User: The target is bacterial mannose-1-phosphate guanylyltransferase: MKAMLLAAGLGKRLKPITDNLPKPLIEVAGRTLIEHHIARLKAAGFEDIVVNLHHLGDQIKARLGDGSSSGVNIRYSVETELLETGGGVKKALPMLGDSPFLVISADTYLEFDLSRLRKDLPDGMLGLLLMTNNPSHHLKGDYALGDNGMLRPEGKLLTYTGTGILHPDLVRDVSWPMFTLKTVFDEAIRHKKIQGLKHKGYWCDVGTESRLTEVREKLEKSS

The starting binder is an 84-residue minibinder: SEEEERDKYYRRSYILYRDLSEELGSDEEPKLNPLPPDPNDPLEFPLNGEEVIFRKKGDKLEVEFRGKTKTVDLNDPNAKVKFN

Here is the predicted structure of the unmutated complex.
């Protein structure tokens, strides 16, 4: 099973830090955000990783290389124009292949056993998204998780963690050069084509200095 | 190429739509399917209960919203519009 790390974001809310350092290379507990994900992917038996690049992408490529030092194989999808998350996944499909793959937003910190996501999707499903309780900065949530394991647009909404299993057909036939994963998730969820799984462990979208501090303090207490 | 020019039109229209949506405090996004059959056809999207229309006029991009039309250079990656 292949995995994709979404690393093409601009990191605007972490300026001035991100003016000269791409967000995935911000360190917590002596390791970059993206390297925390690579370590969890390796531990879960993922060996083939695609990383998309845009903002300061040369630094990410220089840090990670071909992935051999981490016991993985890394390929890069270089985006010369901003494509958003959905456009980035579609551009990477030739490297990801025709089977379901794992996606992870590299600007998060996630404590989850990723081996639980090394599975096929049921026939006709376009994805399975890892959901969590709403953080204080996103009380609205994204999608509800039904008792049958299906995501729904309405109900008691949970927050998408940026981690999930995607089928290539979710994005393959989108003809627009720029679109978000949210756009294709909304459509697929309305047609009952996406499952959910609730994450009970620690997760943080590292989007501000205060949240970066939270993750660092948490990891210091755990060491 | 003709595909590259079409993609430029769609990308600029998408960016301007997202800018307008943000100014209105909306999280709406353009409907992505089906693809318009002719790149010279206008792109029409709902926005905040109204309609925004994008038209390619040579190297210009016309944006119509709330009965007003603004024009930007399609080749300017930093082009913006405001309808406040």
């Amino acid at each position: 099973m292949k995995a994709m790390l979404l690393a093409a974001g601009l990191g605007k809310r972490l300026k001035p830090i991100t003016d000269n350092l791409p967000k995935p290379l911000i360190e917590v507990a002596g390791r970059t955000l993206i390297e925390h994900h690579i370590a969890r992917l390796k531990a879960a038996g993922f060996e083939d990783i695609v990383v998309n690049l845009h903002h300061l992408g040369d630094q990410i490529k220089a840090r990670l290389g071909d992935g051999s030092s981490s016991g993985v194989n890394i390929r890069y999808s270089v985006e010369t124009e901003l494509l958003e998350t959905g456009g980035g996944v579609k551009k990477a499909l030739p490297m990801l292949g025709d089977s379901p793959f794992l996606v992870i937003s590299a600007d998060t910190y996630l404590e989850f056993d990723l081996s639980r996501l090394r599975k096929d999707l049921p026939d006709g499903m376009l994805g399975l998204l890892l959901m969590t309780n709403n953080p204080s900065h996103h009380l609205k949530g994204d999608y509800a998780l039904g008792d049958n394991g299906m995501l729904r647009p309405e109900g008691k909404l949970l927050t998408y963690t940026g981690t999930g299993i995607l089928h290539p057909d979710l994005v393959r036939d989108v003809s627009w050069p720029m679109f978000t994963l949210k756009t294709v998730f909304d459509e697929a969820i309305r047609h009952k084509k996406i499952q959910g799984l609730k994450h009970k462990g620690y997760w943080c979208d590292v989007g501000t200095e205060s949240r970066l501090t939270e993750v660092r303090e948490k990891l210091e207490k755990s060491s | 190429s003709e595909e590259e020019e079409r993609d430029k039109y769609y990308r600029r229209s998408y960016i301007l739509y997202r800018d307008l949506s943000e100014e209105l405090g909306s999280d709406e996004e353009p409907k992505l399917n089906p693809l318009p059959p002719d790149p010279n056809d206008p792109l029409e999207f709902p926005l905040n209960g109204e309609e925004v229309i994008f038209r390619k006029k040579g190297d210009k991009l016309e944006v119509e919203f709330r009965g007003k039309t603004k024009t930007v250079d399609l080749n300017d990656p930093n082009a913006k519009v405001k309808f406040n």

Which site are we considering?

Advisor: It spans the target's loop from Val174 to Thr180, the following helix from Lys182 to Arg190, and nearby loop residues Glu81 to Glu84 and Lys140. All structures and binding outcomes here are computed, not measured. The starting binder, our first lead, has no reliable docked position.

User: Would you keep the binder's Tyr14Ala/Leu35His mutant or drop it?

Advisor: Drop it; predicted binding suffers. The changes remove a helix aromatic and make a loop residue more polar, but neither design docks convincingly, so contacts cannot explain the decline.

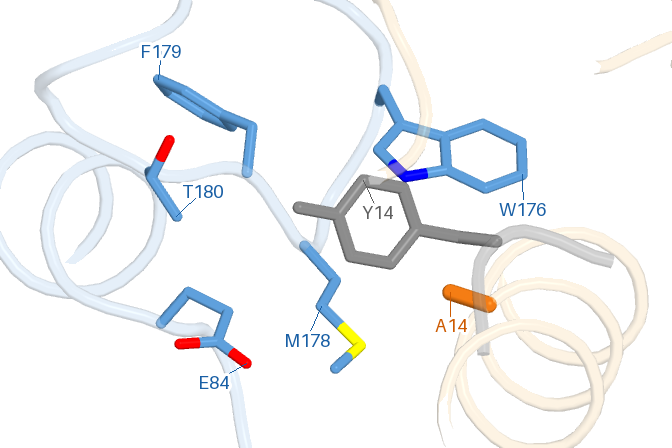
Tyr14Ala near target Trp176 and Met178, with the old side chain gray, the new one orange and target residues blue. Here and below, any dashes link polar atoms that lie close in one sampled model; the text counts only contacts that most of the models share.

User: Is Leu32Pro a stronger binder?

Advisor: No, it is predicted to bind about as well. Proline restricts the loop's backbone, but the binder still finds no definite position. The starting sequence stays the lead.

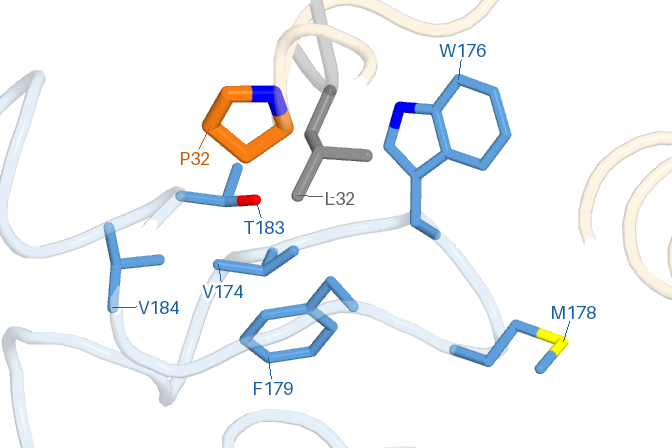
Leu32Pro with target Trp176, Phe179 and Thr183.

User: Does Tyr10Phe/Leu32Pro weaken or strengthen the association?

Advisor: It greatly strengthens the predicted association and becomes the current lead. A defined interface appears: Phe10, on the binder's first helix, rests against target Trp176, Pro177 and Met178, while Pro32 meets target Thr183 and Glu187. Since proline alone made little difference, losing the tyrosine hydroxyl seems important, perhaps because it suits that nonpolar patch poorly. Whether Phe10 also needs Pro32 is untested.

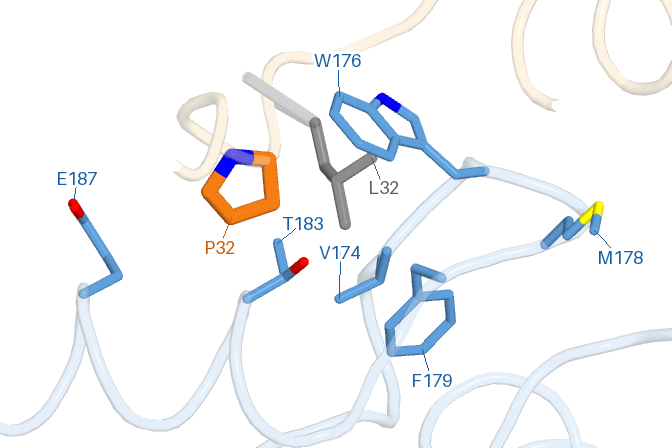
Leu32Pro with target Trp176, Thr183 and Glu187.

User: Is Ile15Phe an improvement or a regression over the current lead?

Advisor: A large predicted regression. Ile15, on the same helix, touches target Met178, and with phenylalanine the binder no longer docks reliably. The ring may be the wrong size or shape for that spot.

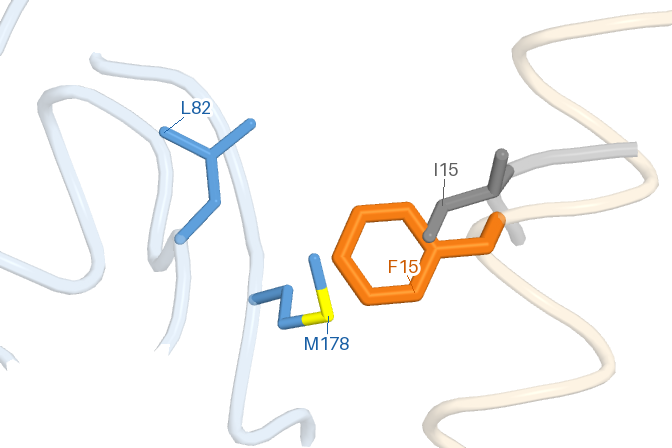
Ile15Phe with target Leu82 and Met178.

User: Would you keep Asp27Glu?

Advisor: Keep it; predicted binding improves, making it the current lead. Asp27, in a binder loop, already forms a salt bridge with target Lys140. Glutamate keeps the bridge and also lies against the lysine, probably thanks to its extra methylene. The gain comes despite binder Glu29 now sitting near the similarly charged target Asp186.

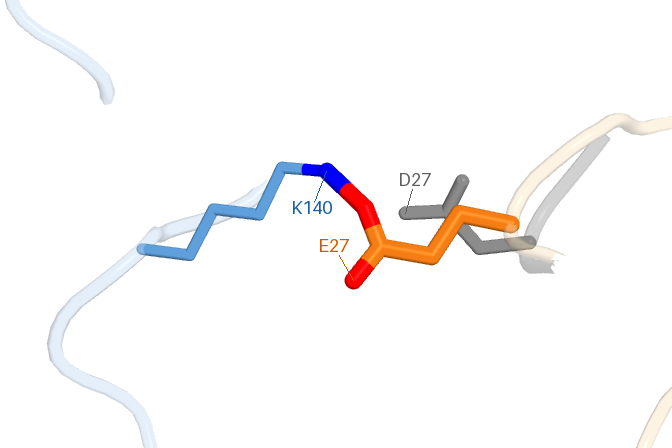
Asp27Glu with target Lys140.

User: Does Ile15Thr/Leu24Tyr bind more strongly?

Advisor: No, it is predicted to be much weaker, with no settled position. Threonine offers target Met178 less nonpolar surface than isoleucine, while Leu24, also on the helix, has no lasting target contact. Either change could be responsible.

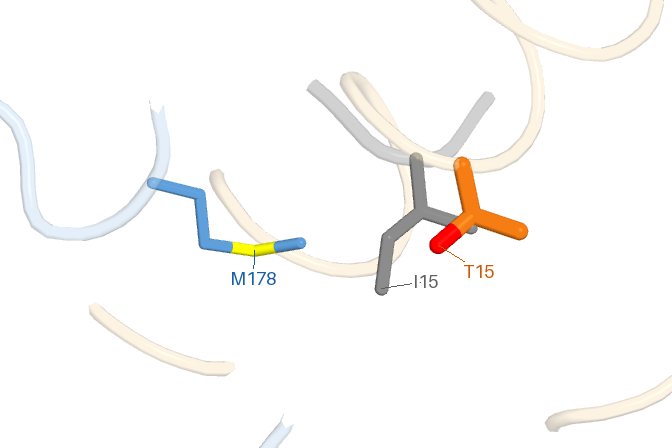
Ile15Thr with target Met178.

User: What does Phe10Leu/Tyr14Trp/Ile15Glu do to the association?

Advisor: It sharply weakens it in the model, and docking becomes uncertain. All three original residues touch target Met178, and Phe10 and Tyr14 also meet Trp176. Removing one ring, enlarging another and adding a charge plausibly spoils this hydrophobic fit, though their effects cannot be separated.

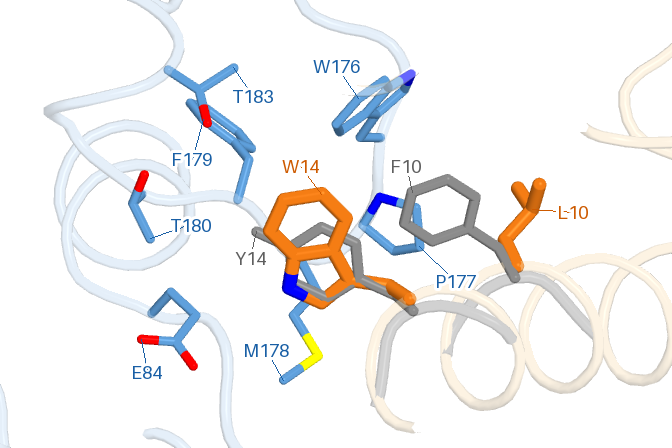
Tyr14Trp and Phe10Leu, laid onto the earlier design's pose, with target Trp176, Pro177 and Met178.

User: Is Asp41Glu an improvement or a regression?

Advisor: A large predicted regression. Neither side chain steadily touches the target from this loop position. Elsewhere, binder Glu29 loses its hydrogen bond to the target's Thr183 backbone and moves away from Asp186, and binder Asn33 loses its backbone hydrogen bond to target Trp176. Asp41 may help hold the loop's shape.

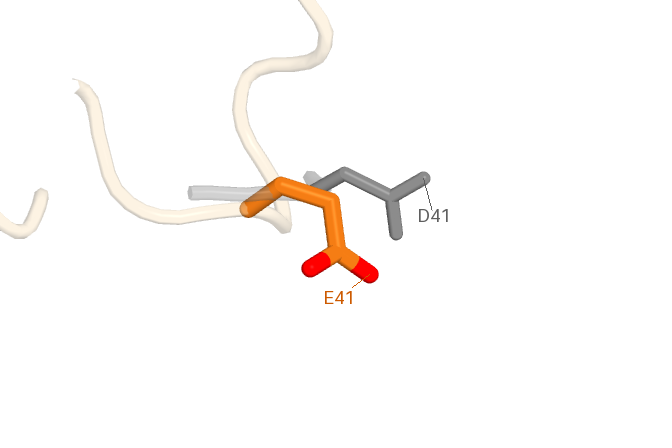
Asp41Glu, with no target residue close enough to draw.

User: Keep or drop Ser21Ala/Asn48Lys?

Advisor: Drop it; predicted binding suffers badly. Helix position 21 and loop position 48 make no lasting target contact before or after. Binder Asn33 gains a backbone hydrogen bond to target Ser175, but Pro32 leaves target Glu187, and Glu29 loses its bond to the target's Thr183 backbone and its proximity to Asp186. The effect looks indirect.

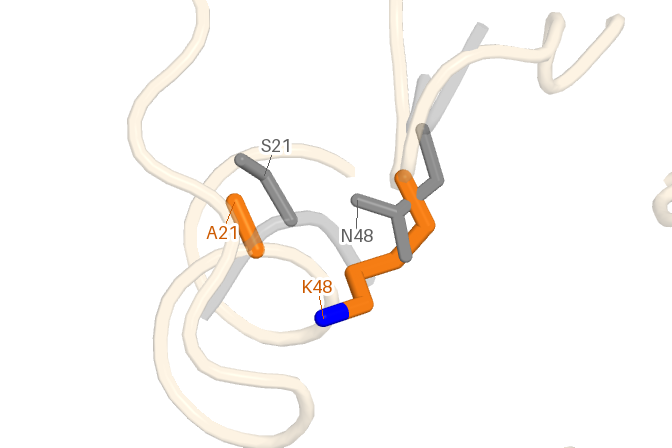
Ser21Ala/Asn48Lys, with no target residue close enough to draw.

User: Is Phe10Tyr/Tyr14Trp/Glu29Tyr a stronger binder?

Advisor: No, it is far weaker in the prediction and has no dependable placement. In the current lead, loop residue Glu29 hydrogen-bonds to target Thr180 and Thr183 and lies against Lys182 and Asp186. Tyrosine is unlikely to reproduce that network. The mutant also restores the hydroxyl at position 10 and enlarges the ring at 14, so the cause is unclear.

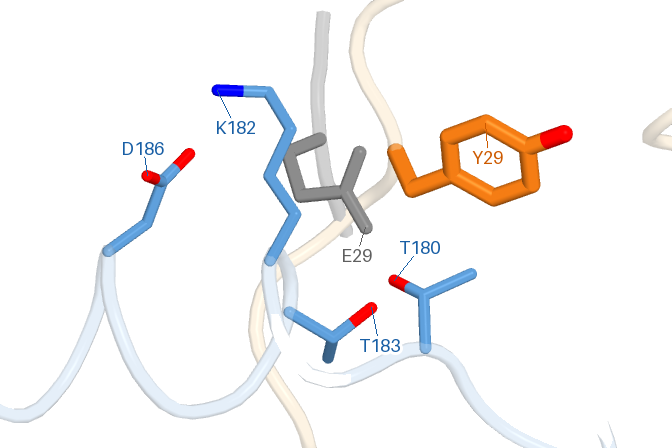
Glu29Tyr, laid onto the earlier design's pose, with target Thr180, Lys182, Thr183 and Asp186.

User: Does Tyr14Met/Glu29Lys/Phe45Tyr weaken or strengthen binding?

Advisor: It is expected to weaken it greatly, and the defined interface disappears. Tyr14 and strand residue Phe45 both touch target Trp176; one loses its ring and the other gains a hydroxyl. Lys29 might seem suited to target Asp186, but it cannot accept hydrogen bonds as glutamate does, and target Lys182 is close. Any of these could contribute.

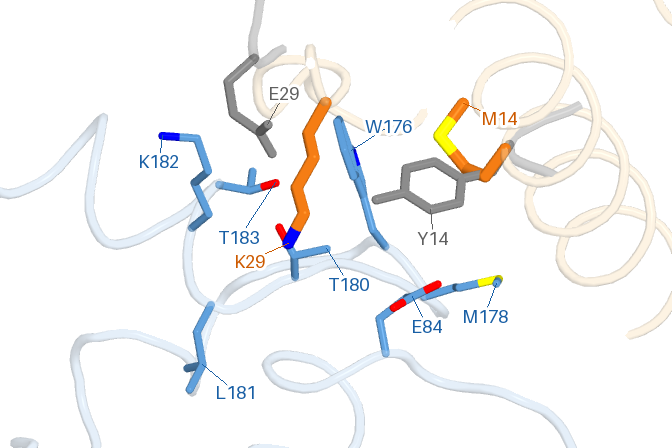
Glu29Lys and Tyr14Met, laid onto the earlier design's pose, with target Trp176, Met178, Lys182 and Thr183.

User: How does Phe10Gln/Glu29Asp compare with the current lead?

Advisor: It is a large predicted regression, without a clear docking position. Glutamine puts a polar group where Phe10 covers target Trp176, Pro177 and Met178. Aspartate keeps the charge but may fall short of the target's threonines. Neither change is isolated.

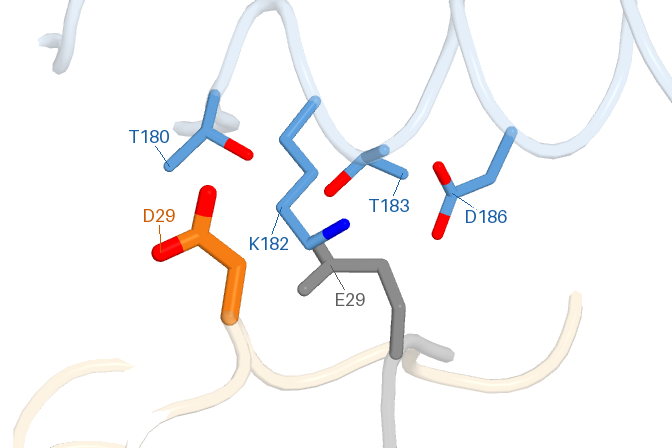
Glu29Asp, laid onto the earlier design's pose, with target Thr180, Lys182, Thr183 and Asp186.

User: Would you keep Arg18Val/Leu35Ile?

Advisor: Drop it; modelled binding falls steeply and placement becomes unreliable. Helix residue Arg18 hydrogen-bonds to target Thr183, which valine's side chain cannot do. Leu35 nestles against target Ser175 and Trp176 and makes a backbone hydrogen bond to Ser175. Isoleucine, branching closer to the backbone, might disturb that too.

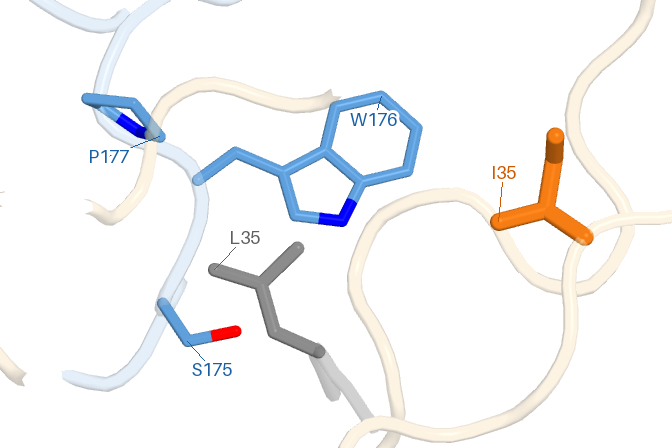
Leu35Ile, laid onto the earlier design's pose, with target Ser175, Trp176 and Pro177.

User: Does Phe10Ala/Arg18Leu bind more tightly?

Advisor: No, it is predicted to be much weaker and fails to settle on the target. Alanine removes the ring covering target Trp176 to Met178, and leucine removes the hydrogen-bonding group facing target Thr183. Both losses could matter.

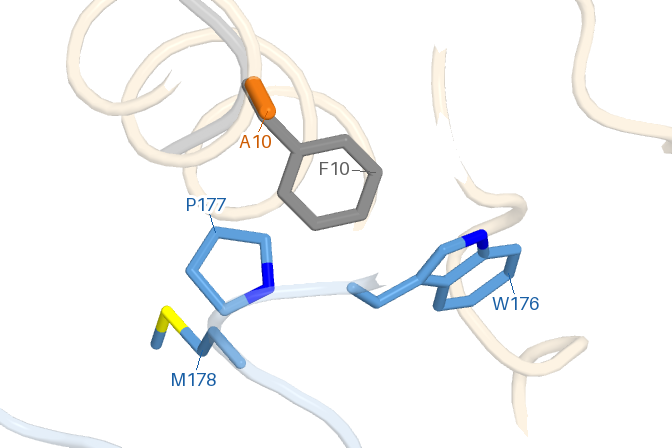
Phe10Ala, laid onto the earlier design's pose, with target Trp176, Pro177 and Met178.

User: Does Asn33Phe weaken or strengthen the association?

Advisor: It weakens the predicted association severely, leaving no trustworthy placement. Asn33 bonds to target Trp176 through its backbone, which phenylalanine could do in principle. The bulky ring may crowd the interface or alter the loop's conformation.

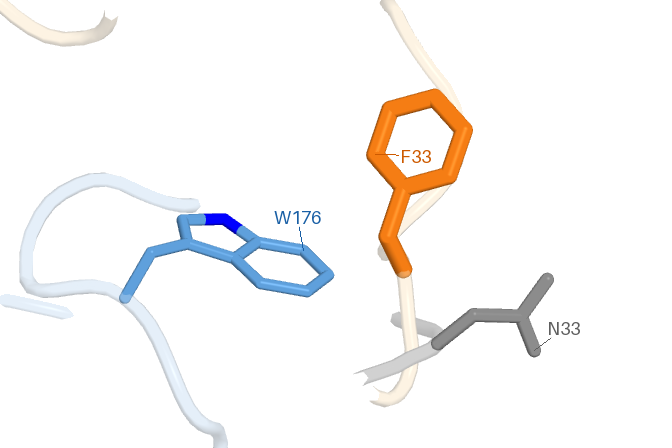
Asn33Phe with target Trp176.

User: Is Leu24Tyr alone an improvement or a regression?

Advisor: A large predicted regression. Neither residue steadily touches the target, yet along the helix Arg11 loses its hydrogen bond to the target's Leu82 backbone, Tyr14 leaves target Trp176, and Arg18 loses its bond to target Thr183. Tyrosine may shift how the helix sits. The earlier Ile15Thr/Leu24Tyr result therefore cannot be blamed on threonine alone.

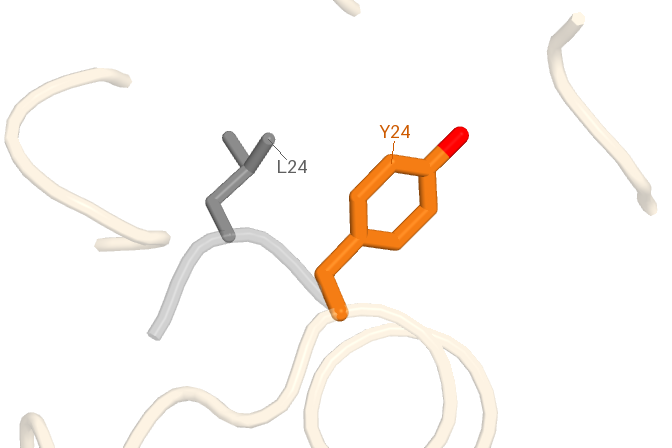
Leu24Tyr, with no target residue close enough to draw.

User: Keep or drop Arg18Gln/Lys31Arg?

Advisor: Drop it; computed binding is much worse, and the docking is uncertain. Glutamine can hydrogen-bond but may not reach target Thr183 as arginine does. Loop residue Lys31 only grazes target Trp176, Glu187 and Arg190, and arginine there keeps a positive charge near Arg190. Every Arg18 replacement has fared poorly, though always alongside another change.

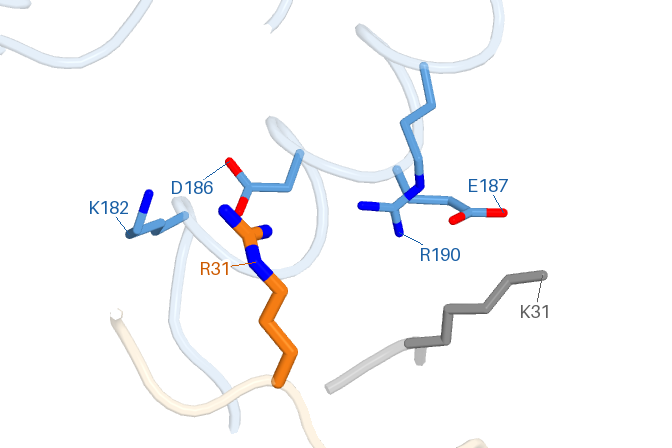
Lys31Arg, laid onto the earlier design's pose, with target Asp186, Glu187 and Arg190.

User: Is Glu5Ala/Tyr9Ile/Pro37Lys a stronger binder?

Advisor: Yes, it is predicted to be stronger and becomes the current lead. Helix positions 5 and 9 and loop position 37 have no lasting target contact before or after, so contacts do not explain the gain. Alanine favors helices and might steady the fold, but no single change can take the credit.

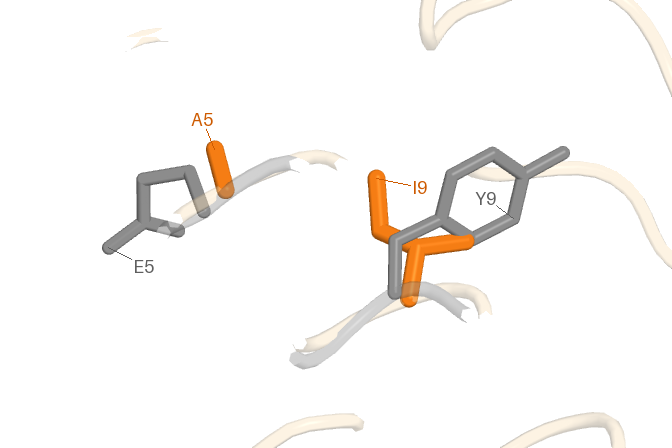
Glu5Ala and Tyr9Ile, with no target residue close enough to draw.

User: Which design is best overall?

Advisor: That one, which carries Glu5Ala/Tyr9Ile/Tyr10Phe/Asp27Glu/Leu32Pro/Pro37Lys. It has a confidently modelled interface and far better predicted binding than the start.

Its sequence is: SEEEARDKIFRRSYILYRDLSEELGSEEEPKPNPLPKDPNDPLEFPLNGEEVIFRKKGDKLEVEFRGKTKTVDLNDPNAKVKFN

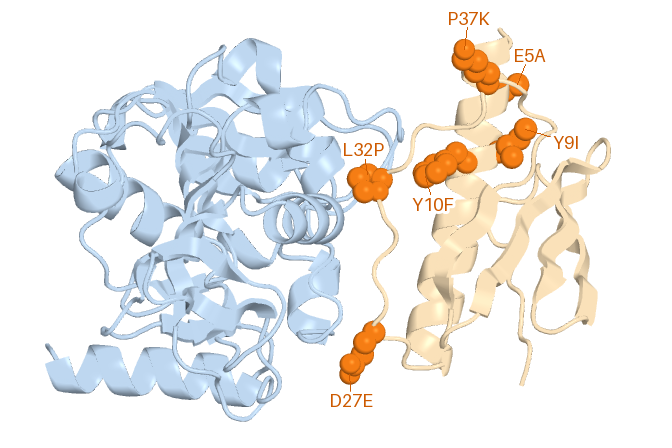
The whole final complex, with the target pale blue, the binder pale orange and side chains that differ from the start as orange spheres.

User: What does this target want from a binder?

Advisor: The predictions favor hydrophobic cover for target Trp176, Pro177 and Met178. The binder's helix supplies it through Phe10, with no hydroxyl, aromatic Tyr14 and aliphatic Ile15, while Pro30, Leu35 and Phe45 also gather around Trp176. Binder Pro32 sits against the target's helix, and the backbones of Asn33 and Leu35 hydrogen-bond to target Trp176 and Ser175.

Around that center, they favor long polar side chains: Arg11 for the target's Leu82 and Pro177 backbones, Arg18 for target Thr183, Glu29 for target Thr180 and Thr183, and Glu27 for target Lys140. Of these, only Glu27 is supported by a change made alone.

They disfavor phenylalanine at binder positions 15 and 33, tyrosine at 24 and glutamate at 41. The last two show that even residues with no steady target contact can cost much of the predicted binding.